Side-chain swaps in an antibody Fv modelled against an EfeO-type cupredoxin-like protein

The target is an EfeO-type cupredoxin-like domain-containing protein from Gammaproteobacteria.

Target sequence: MGLIAGLSLGLSFPLHADNLPGFSLTAKDGRFLPEQIDIPAGQKVRLVVKNEGPGPEEFESSALNREKVILPGKSAEIFIGPLKPGTYDFYGEFHPQTARGRIVAR

Starting Fv, with heavy (HC) and light (LC) chains each numbered sequentially: VH: QVQLQQPGSELVRPGASVKLSCKASGYDFLYELMHWVKQRPGQGLEWIGNIFPVVGYTNYNEKFKRKATLTVDTSSNTAYMELSSLTSEDSAVYFCTVKKFAYWGQGTSVTVSS VL: DVVMTQTPLSLPVSLGDQASISCRSSQSFVDSFFQPLIHWYLQKPGQSPKLLIYKASKRDSGVPDRFSGSGSGTDFTLKISRVEAEDLGVYFCSQFGRIPATFGGGTKLEIK

Co-folded model of the target and the binder:
């Protein structure tokens, strides 16, 4: 039975069993941190992108076929893979000179 | 299909202001950057700036920061650019464009004439 | 600002000729994290620019295969293998990898 339990600290993150590996990415100061994320190849993963900047940012990757805008102060969940081993570049359209990185699937 | 509708021409006096419209359809207006671009006759294209409609976040080319003001009306899916303190240097065609400059409006020809 | 220098400014051709247009940027776009955000457009008289090539080498939907783009770093090229009448007009390159976005000065493709 689904009971919502706990303090009113917002919605509890995965109260349900979720076996996907999770990874974090922060958009701040017109950059993505970290600039490289290592993930397991051949397995679906969850990437949480949090925007700590004052303006919008975007997680954009042609290689991953993903494009997601993250509003200031918000987070987005992006599901990736299963990927073949390799390097998958991403960048942010709102700060294309500095907001960039890569996902390495091994 | 993406469509951006702009009025064909505007005739304005020096020193006045003009507000150009760009009515959008066929895509998610709120979550796409809209850019504005200036083209003087027989010359290249100059990027003026952009706006992200859902939050009204703007970026300007420094050259146009005191000339252009970008706004949106999200209820009508319409973007606006106001050009102030018009001079003959502002006579040009002004385009709105979206989806990383893939789709363009037909442009508004602004003529500043005394 | 990144300056995009196009050559030639005017390119007279006969129909069926090969045409080649160069665009050189004042800053390099060779970066293991980026694909080049270099695009090519055709603008016909009285019309808005129309996208032909995006990310230096990828043809937009519906663009004939006689159009091709290539290049990296600072040097980018648009080629038309056999010019047709519908190809006449002004061609622009652009970069959007650095703010502000900037455009080349244009190349007018016209009949000799």
């Amino acid at each position: 039975m689904g009971l919502i339990a706990g303090l009113s600290l917002g919605l509890s993150f995965p109260l349900h069993a979720d076996n996907l590996p999770g990874f974090s990415l922060t958009a701040k100061d017109g950059r993505f941190l970290p600039e490289q994320i290592d993930i397991p190849a051949g397995q679906k993963v969850r990437l949480v992108v949090k925007n700590e900047g004052p303006g919008p940012e975007e997680f954009e990757s042609s290689a991953l076929n993903r494009e997601k805008v993250i509003l200031p102060g918000k987070s987005a969940e992006i599901f990736i893979g299963p990927l073949k081993p390799g390097t998958y570049d991403f960048y942010g359209e709102f700060h294309p000179q500095t907001a960039r990185g890569r996902i390495v699937a091994r | 299909q993406v469509q951006l509708q702009q009025p064909g021409s505007e005739l304005v006096r020096p020193g006045a202001s003009v507000k150009l419209s760009c009515k959008a359809s066929g895509y998610d207006f709120l979550y796409e950057l809209m850019h504005w671009v200036k083209q003087r006759p027989g010359q290249g294209l100059e990027w003026i700036g952009n706006i992200f409609p859902v939050v009204g976040y703007t970026n300007y080319n420094e050259k146009f920061k005191r000339k252009a003001t970008l706004t949106v009306d999200t209820s009508s899916n319409t973007a606006y650019m106001e050009l102030s303190s018009l001079t003959s240097e502002d006579s040009a065609v002004y385009f709105c464009t979206v989806k990383k400059f893939a789709y363009w409006g037909q442009g508004t020809s602004v003529t500043v004439s005394s | 600002d990144v300056v995009m220098t196009q050559t030639p400014l005017s390119l007279p051709v006969s129909l069926g000729d090969q045409a080649s247009i160069s665009c050189r940027s004042s800053q390099s776009f060779v970066d293991s994290f980026f694909q080049p955000l270099i695009h090519w457009y055709l603008q016909k008289p009285g019309q808005s620019p129309k996208l032909l090539i995006y990310k230096a080498s990828k043809r937009d939907s519906g663009v004939p295969d006689r159009f091709s783009g290539s290049g990296s770093g600072t040097d980018f090229t648009l080629k038309i293998s056999r010019v047709e009448a519908e190809d006449l007009g002004v061609y622009f390159c652009s970069q959007f990898g650095r703010i502000p976005a900037t455009f080349g000065g244009g190349t007018k493709l016209e009949i000799k």

All structures here are predictions, and each effect comes from comparing computed interfaces, not from measurement.

The first mutant is HC Tyr57Trp, in CDR-H2, where the tyrosine lies against target Gly55 and Pro56. The swap is expected to enhance affinity and becomes the running best. Tryptophan keeps the Pro56 contact and reaches target Phe94, probably because its larger ring covers more of this nonpolar loop surface.

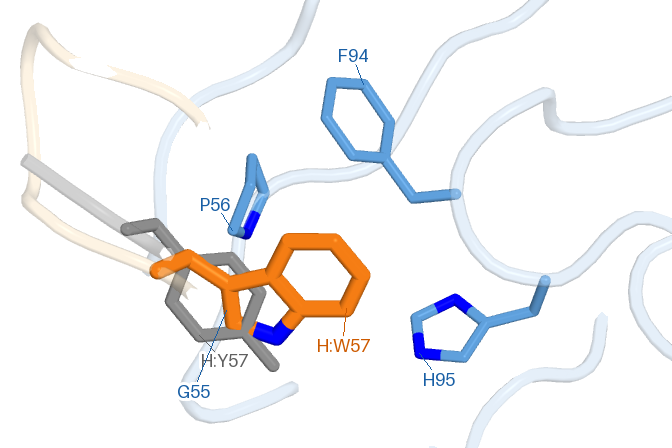
HC Tyr57Trp near target Gly55, Pro56 and Phe94, with the old side chain gray, the new one orange and target residues blue. Each close-up shows one of several predicted models, with close polar atoms joined by dashes; the text goes by what most predictions agree on, which may be fewer bonds.

Next comes HC Val54Pro + HC Lys100Asn + LC Phe34Val. HC Val54 grazes target Leu71, HC Lys100 in CDR-H3 pairs with target Glu60 and rests against Glu93, and LC Phe34 contacts target Arg100. This is a far poorer predicted binder and is dropped. It cannot be placed reliably on the target. Losing a positive charge among glutamates is a plausible cause, though either other swap could contribute.

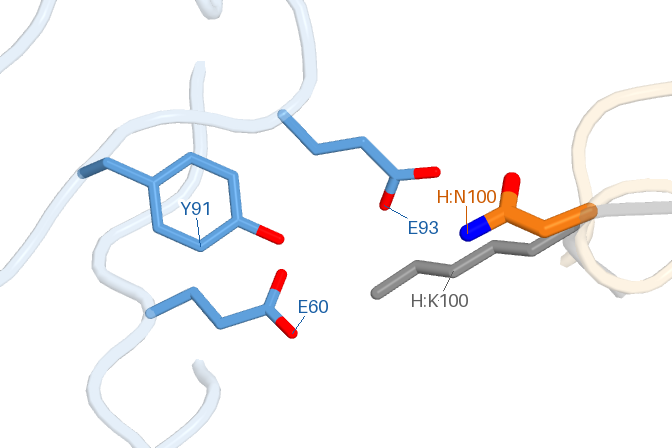
HC Lys100Asn, overlaid on the earlier design's pose, beside target Glu60, Tyr91 and Glu93.

HC Lys100Tyr + LC Ser32Gly replaces the same lysine, along with a CDR-L1 serine that hydrogen-bonds to target Asp89. Binding is predicted to be severely impaired, so the running best stands. Again the placement is too uncertain to read contacts. Both mutants remove HC Lys100, which suggests its charge matters, although neither tests it alone.

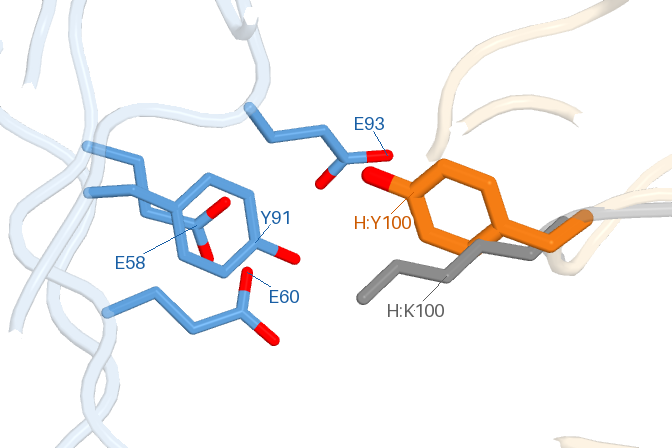
HC Lys100Tyr, overlaid on the earlier design's pose, among target Glu58, Glu60, Tyr91 and Glu93.

In CDR-L3, LC Arg98Gln + LC Ile99Tyr changes an arginine lying against target Gln97, close to target Arg100, and an isoleucine that touches target Pro96 and makes a backbone hydrogen bond to Gln97. The pair is predicted to improve binding and is carried forward. The glutamine hydrogen-bonds to Gln97 and the tyrosine sits against Pro96. Relief of repulsion between the arginines may help, as may a ring facing the proline.

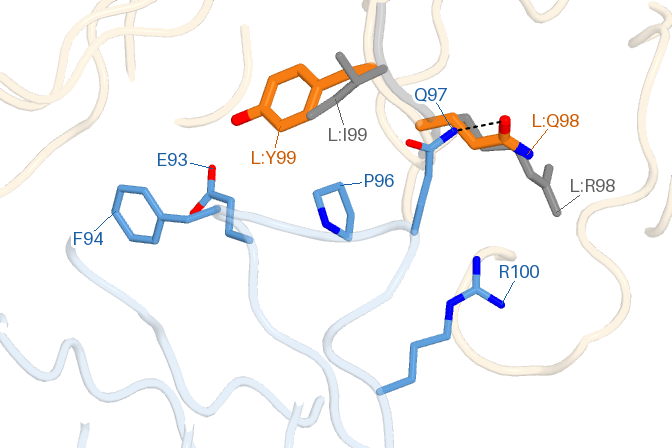
LC Arg98Gln + LC Ile99Tyr beside target Pro96, Gln97 and Arg100.

HC Phe52Leu + HC Val55Ile + LC Phe33Tyr touches both chains. HC Phe52 contacts target Pro56, Val69 and Phe94, HC Val55 meets Pro56, and LC Phe33 leans on target Arg100. The result is a better predicted binder and the new running best. Leucine gives up Val69, isoleucine extends to target Leu71 and Pro72, and tyrosine meets target Asp89 and hydrogen-bonds to Arg102. Better nonpolar fit and the added hydroxyl are both reasonable explanations.

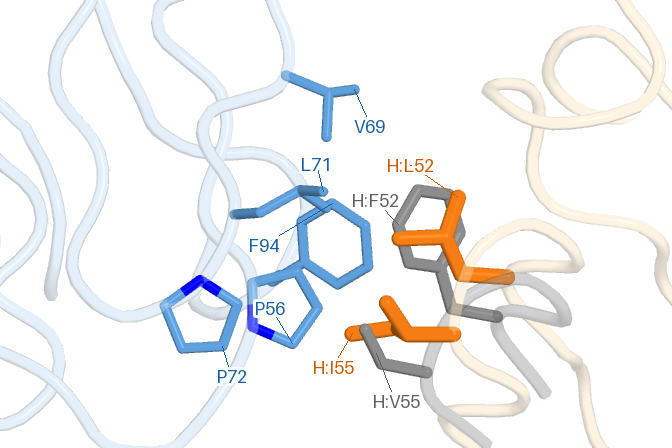
HC Phe52Leu + HC Val55Ile against target Pro56, Val69, Leu71, Pro72 and Phe94.

LC Gln35Ile alters a CDR-L1 residue with no consistent target contact. Predicted affinity is essentially unchanged, and the swap is not kept. Isoleucine only brushes target Asp89, so the position seems too peripheral to matter much.

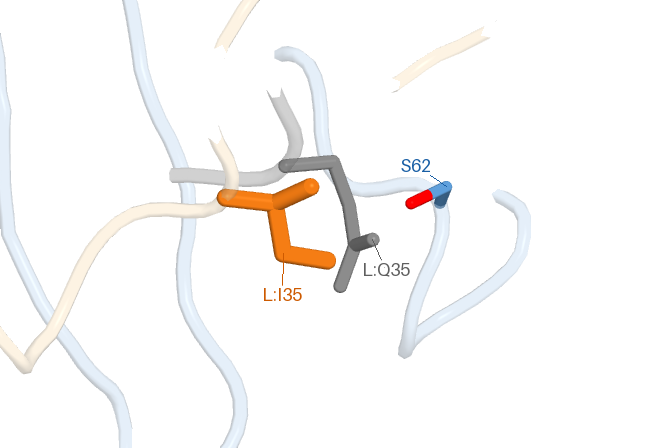
LC Gln35Ile with target Ser62.

HC Phe101Arg + LC Gly97Glu puts a charge in each CDR3. The phenylalanine has no regular partner on the target, and the glycine just skims target Pro96 and Gln97. Together the swaps are expected to enhance affinity, and this mutant takes over as the running best. HC Arg101 forms a salt bridge with target Glu93, while LC Glu97 forms one with target Arg100 and bonds backbone to backbone with Gln97. HC Lys100 also picks up target Glu58, and LC Lys55 pairs with target Asp89. Matching each local charge probably explains the gain, though the swaps cannot be credited separately.

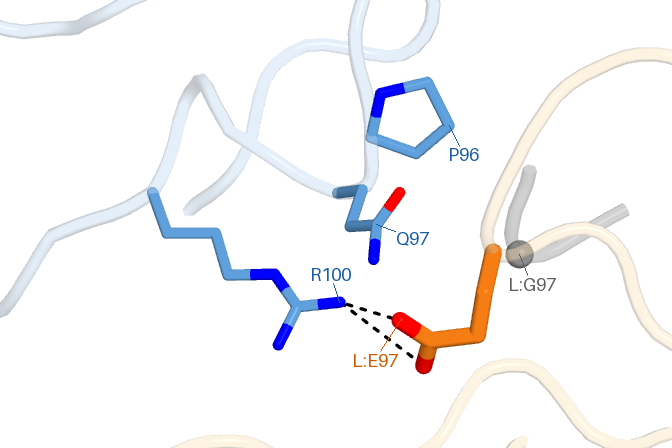
LC Gly97Glu beside target Pro96, Gln97 and Arg100.

In LC Phe34Asn + LC Gln35Ile + LC Phe96Asn, the first residue covers target Asp89, Tyr91 and Arg100, while the others lightly touch target Asp89 and Pro96, respectively. This mutant is predicted to impair binding and is set aside. LC Asn34 retains only Arg100, and the heavy chain's salt bridges to target Glu93 disappear. Since LC Gln35Ile was neutral earlier, the lost rings are the likelier cause.

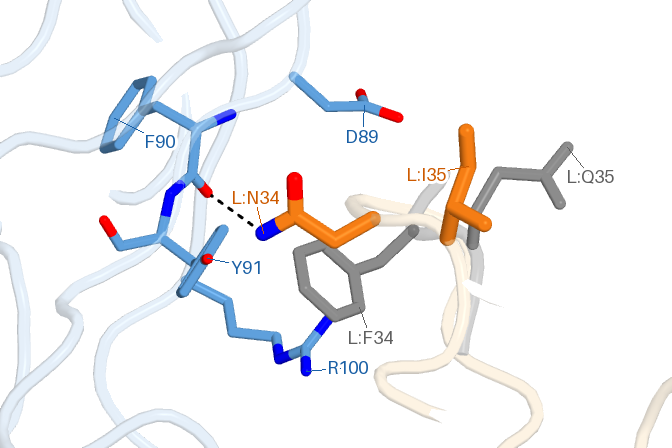
LC Phe34Asn + LC Gln35Ile near target Asp89, Phe90, Tyr91 and Arg100.

HC Tyr31Leu + LC Phe34Asn combines that CDR-L1 swap with replacement of a CDR-H1 tyrosine resting on target Val69. Affinity is expected to fall, leaving the running best in place. The leucine hardly reaches Val69, and the asparagine makes only a glancing contact with target Asp89. LC Phe34Asn has now appeared in two weaker predicted binders, hinting that this strand surface favors a broad aromatic face.

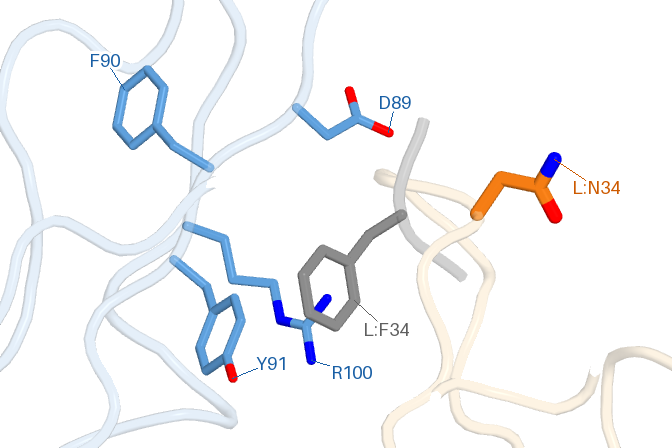
LC Phe34Asn with target Asp89, Phe90, Tyr91 and Arg100.

HC Leu52Val shortens the side chain that sits against target Pro56 and Phe94. It gives a poorer predicted binder and is discarded. Valine touches the same residues, but HC Ile55 loses Pro56, HC Tyr31 stops packing against target Val69, and HC Lys100 loses target Glu58. The smaller residue may let the surrounding loops settle less favorably.

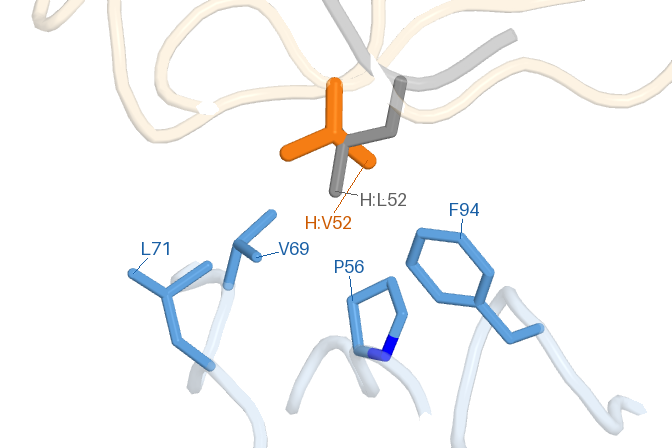
HC Leu52Val near target Pro56, Val69, Leu71 and Phe94.

With HC His35Pro + HC Ile55Tyr + LC Leu37Ile, the old histidine grazes target Glu93, the isoleucine contacts target Pro56 and Leu71, and the leucine meets target Tyr91. The combination is predicted to impair binding and is not adopted. Proline makes no lasting contact, tyrosine adds target Pro72, and LC Ile37 keeps Tyr91. These contacts do not explain the decline, although proline could strain the backbone at the base of CDR-H1.

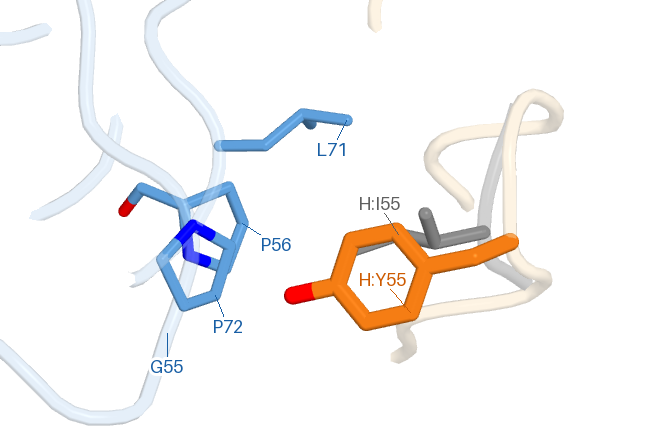
HC Ile55Tyr beside target Gly55, Pro56, Leu71 and Pro72.

HC Leu52Phe restores the starting residue in place of the leucine touching target Pro56 and Phe94. The reversal is expected to reduce affinity, so leucine stays. Phenylalanine regains target Val69, but HC Tyr31 loses it and HC Ile55 trades target Leu71 for Pro72. With both smaller and larger residues faring worse, leucine appears to fit best among these neighbors.

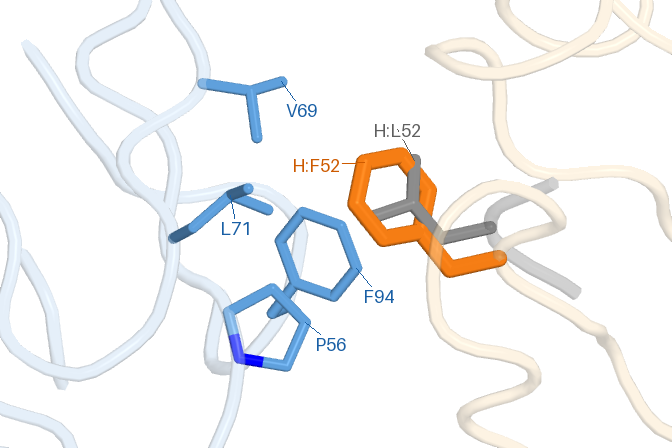
HC Leu52Phe among target Pro56, Val69, Leu71 and Phe94.

HC Glu32Asn + LC Gln35Ile replaces a glutamate close to target Glu67 and the glutamine at the edge of target Asp89. Predicted binding is about the same, and neither swap is retained. Asparagine brushes Glu67, and the isoleucine backbone hydrogen-bonds to Asp89. Removing the like charge brings no evident benefit, perhaps because nearby HC Lys100 already offsets it.

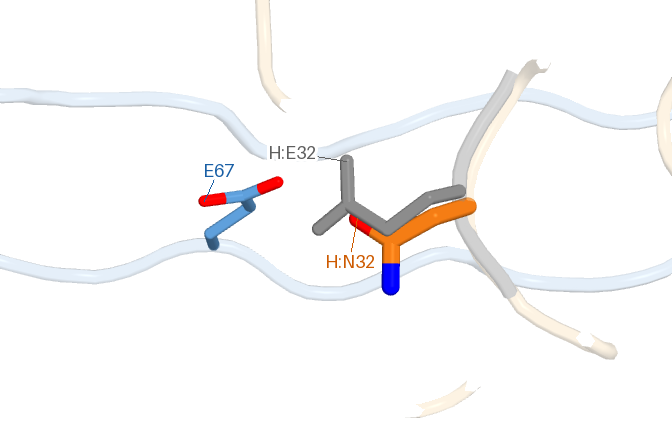
HC Glu32Asn next to target Glu67.

LC Ser32Lys + LC Gln35Ile pairs the same glutamine swap with a change at a serine that no longer holds a steady target contact. No real shift in affinity is expected, and the running best remains. The lysine finds no partner and the isoleucine only skims target Asp89, so the extra charge apparently goes unused.

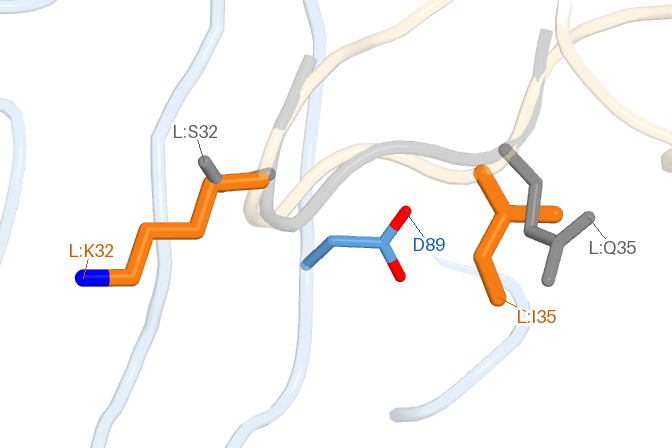
LC Ser32Lys + LC Gln35Ile near target Asp89.

LC Ala56Val enlarges a CDR-L2 residue that stays clear of the target. The mutant is a comparable predicted binder and is not carried forward. Valine makes no stable contact either, consistent with a position outside the interface.

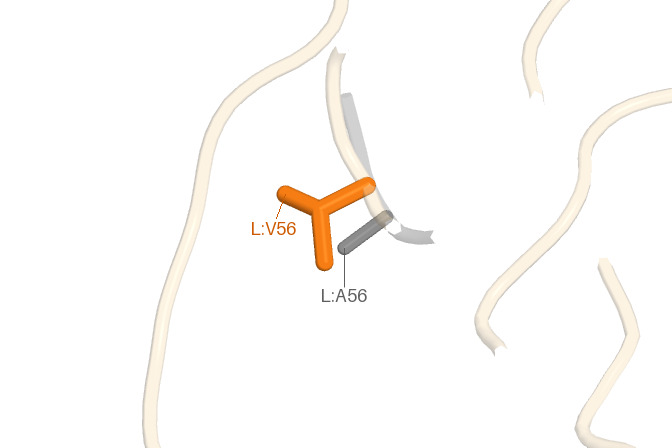
LC Ala56Val, with no target residue close enough to draw.

In LC Asp31Asn + LC Tyr33Arg + LC Phe96Trp, the aspartate forms a salt bridge with target Arg100, the tyrosine lies against target Arg102, and the phenylalanine grazes target Pro96. These swaps are expected to reduce affinity and are dropped. Asparagine loses the salt bridge, arginine hydrogen-bonds to target Gln36 but sits near Arg102, and tryptophan gains no real purchase. Making CDR-L1 more positive opposite the target's arginines is the likely problem.

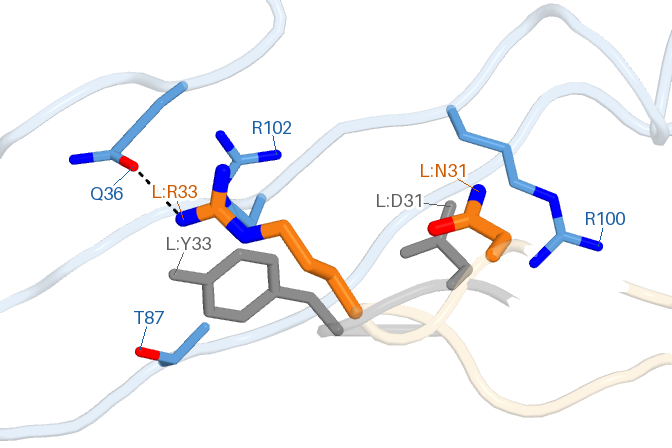
LC Asp31Asn + LC Tyr33Arg with target Gln36, Thr87, Arg100 and Arg102.

HC Leu33Arg changes a CDR-H1 leucine nestled against target Glu93 and Phe94. It is predicted to impair binding, and the leucine is kept. Arginine touches both residues but hydrogen-bonds to the Glu93 backbone without forming a salt bridge, while LC Tyr99 loses its own bond to that backbone. The charge may be partly buried without compensation, in a spot better suited to a nonpolar side chain.

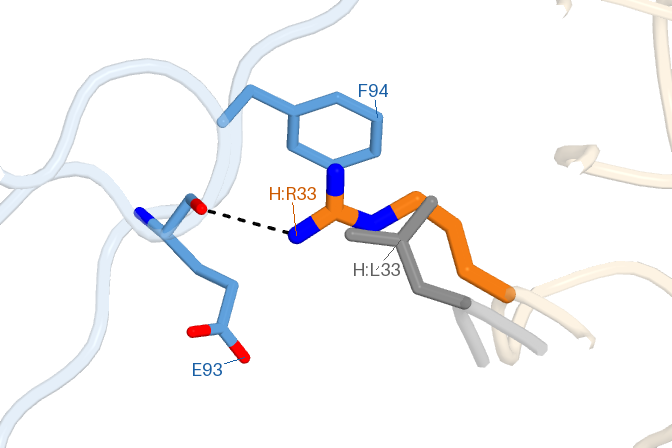
HC Leu33Arg against target Glu93 and Phe94.

LC Leu37Ser + LC Tyr99Ser trims a leucine that contacts target Tyr91 and a tyrosine that rests on target Pro96 and hydrogen-bonds to the Glu93 backbone. This is a much poorer predicted binder and is rejected. Neither serine maintains contact with the target, so the swaps probably leave gaps where large side chains supported the interface.

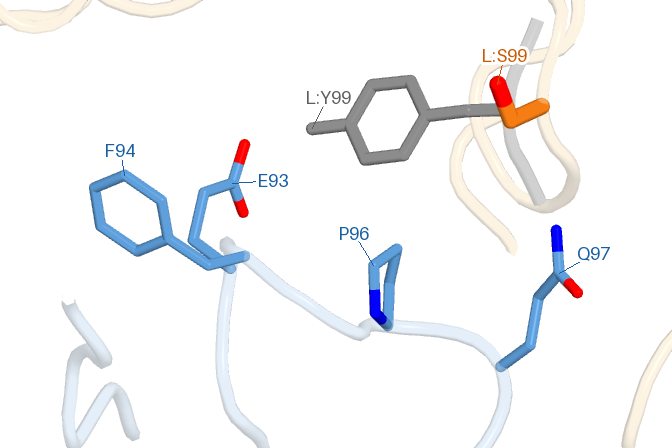
LC Tyr99Ser near target Glu93, Phe94, Pro96 and Gln97.

The best design overall is the one reached with HC Phe101Arg + LC Gly97Glu. It also carries HC Phe52Leu + HC Val55Ile + HC Tyr57Trp and LC Phe33Tyr + LC Arg98Gln + LC Ile99Tyr. It is a far better predicted binder than the start, with a confidently modelled interface.

Final sequence: VH: QVQLQQPGSELVRPGASVKLSCKASGYDFLYELMHWVKQRPGQGLEWIGNILPVIGWTNYNEKFKRKATLTVDTSSNTAYMELSSLTSEDSAVYFCTVKKRAYWGQGTSVTVSS VL: DVVMTQTPLSLPVSLGDQASISCRSSQSFVDSYFQPLIHWYLQKPGQSPKLLIYKASKRDSGVPDRFSGSGSGTDFTLKISRVEAEDLGVYFCSQFEQYPATFGGGTKLEIK

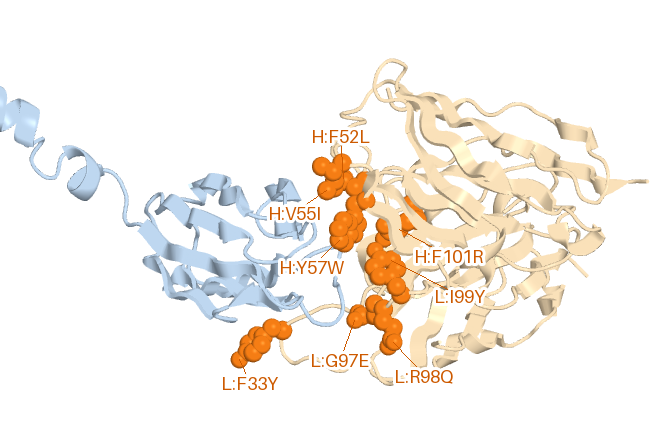
The whole final complex, with the target pale blue, the binder pale orange and side chains that differ from the start as orange spheres.

The predictions favor a binder that matches this target's charges patch by patch. The acidic cluster of target Glu58, Glu60, Glu67 and Glu93 suits HC Lys100 and HC Arg101. Target Arg100 suits the acids LC Asp31 and LC Glu97, with neutral LC Gln98 nearby to hydrogen-bond to target Gln97.

They also favor well-fitted nonpolar and aromatic side chains. HC Leu33, Leu52, Ile55 and Trp57 cover target Pro56, Leu71 and Phe94, with the clearest evidence for leucine at 33 and 52 and tryptophan at 57. On the light chain, Tyr33 faces target Arg102, Phe34 and Leu37 cover target Tyr91, and Tyr99 meets target Pro96, though these were only tested in combinations.

The models argue against removing HC Lys100, adding positive charge opposite the target's arginines, putting arginine at HC 33, or shrinking the large light-chain contact residues to small polar ones. The peripheral swaps LC Ser32Lys, LC Gln35Ile and LC Ala56Val offer no predicted gain.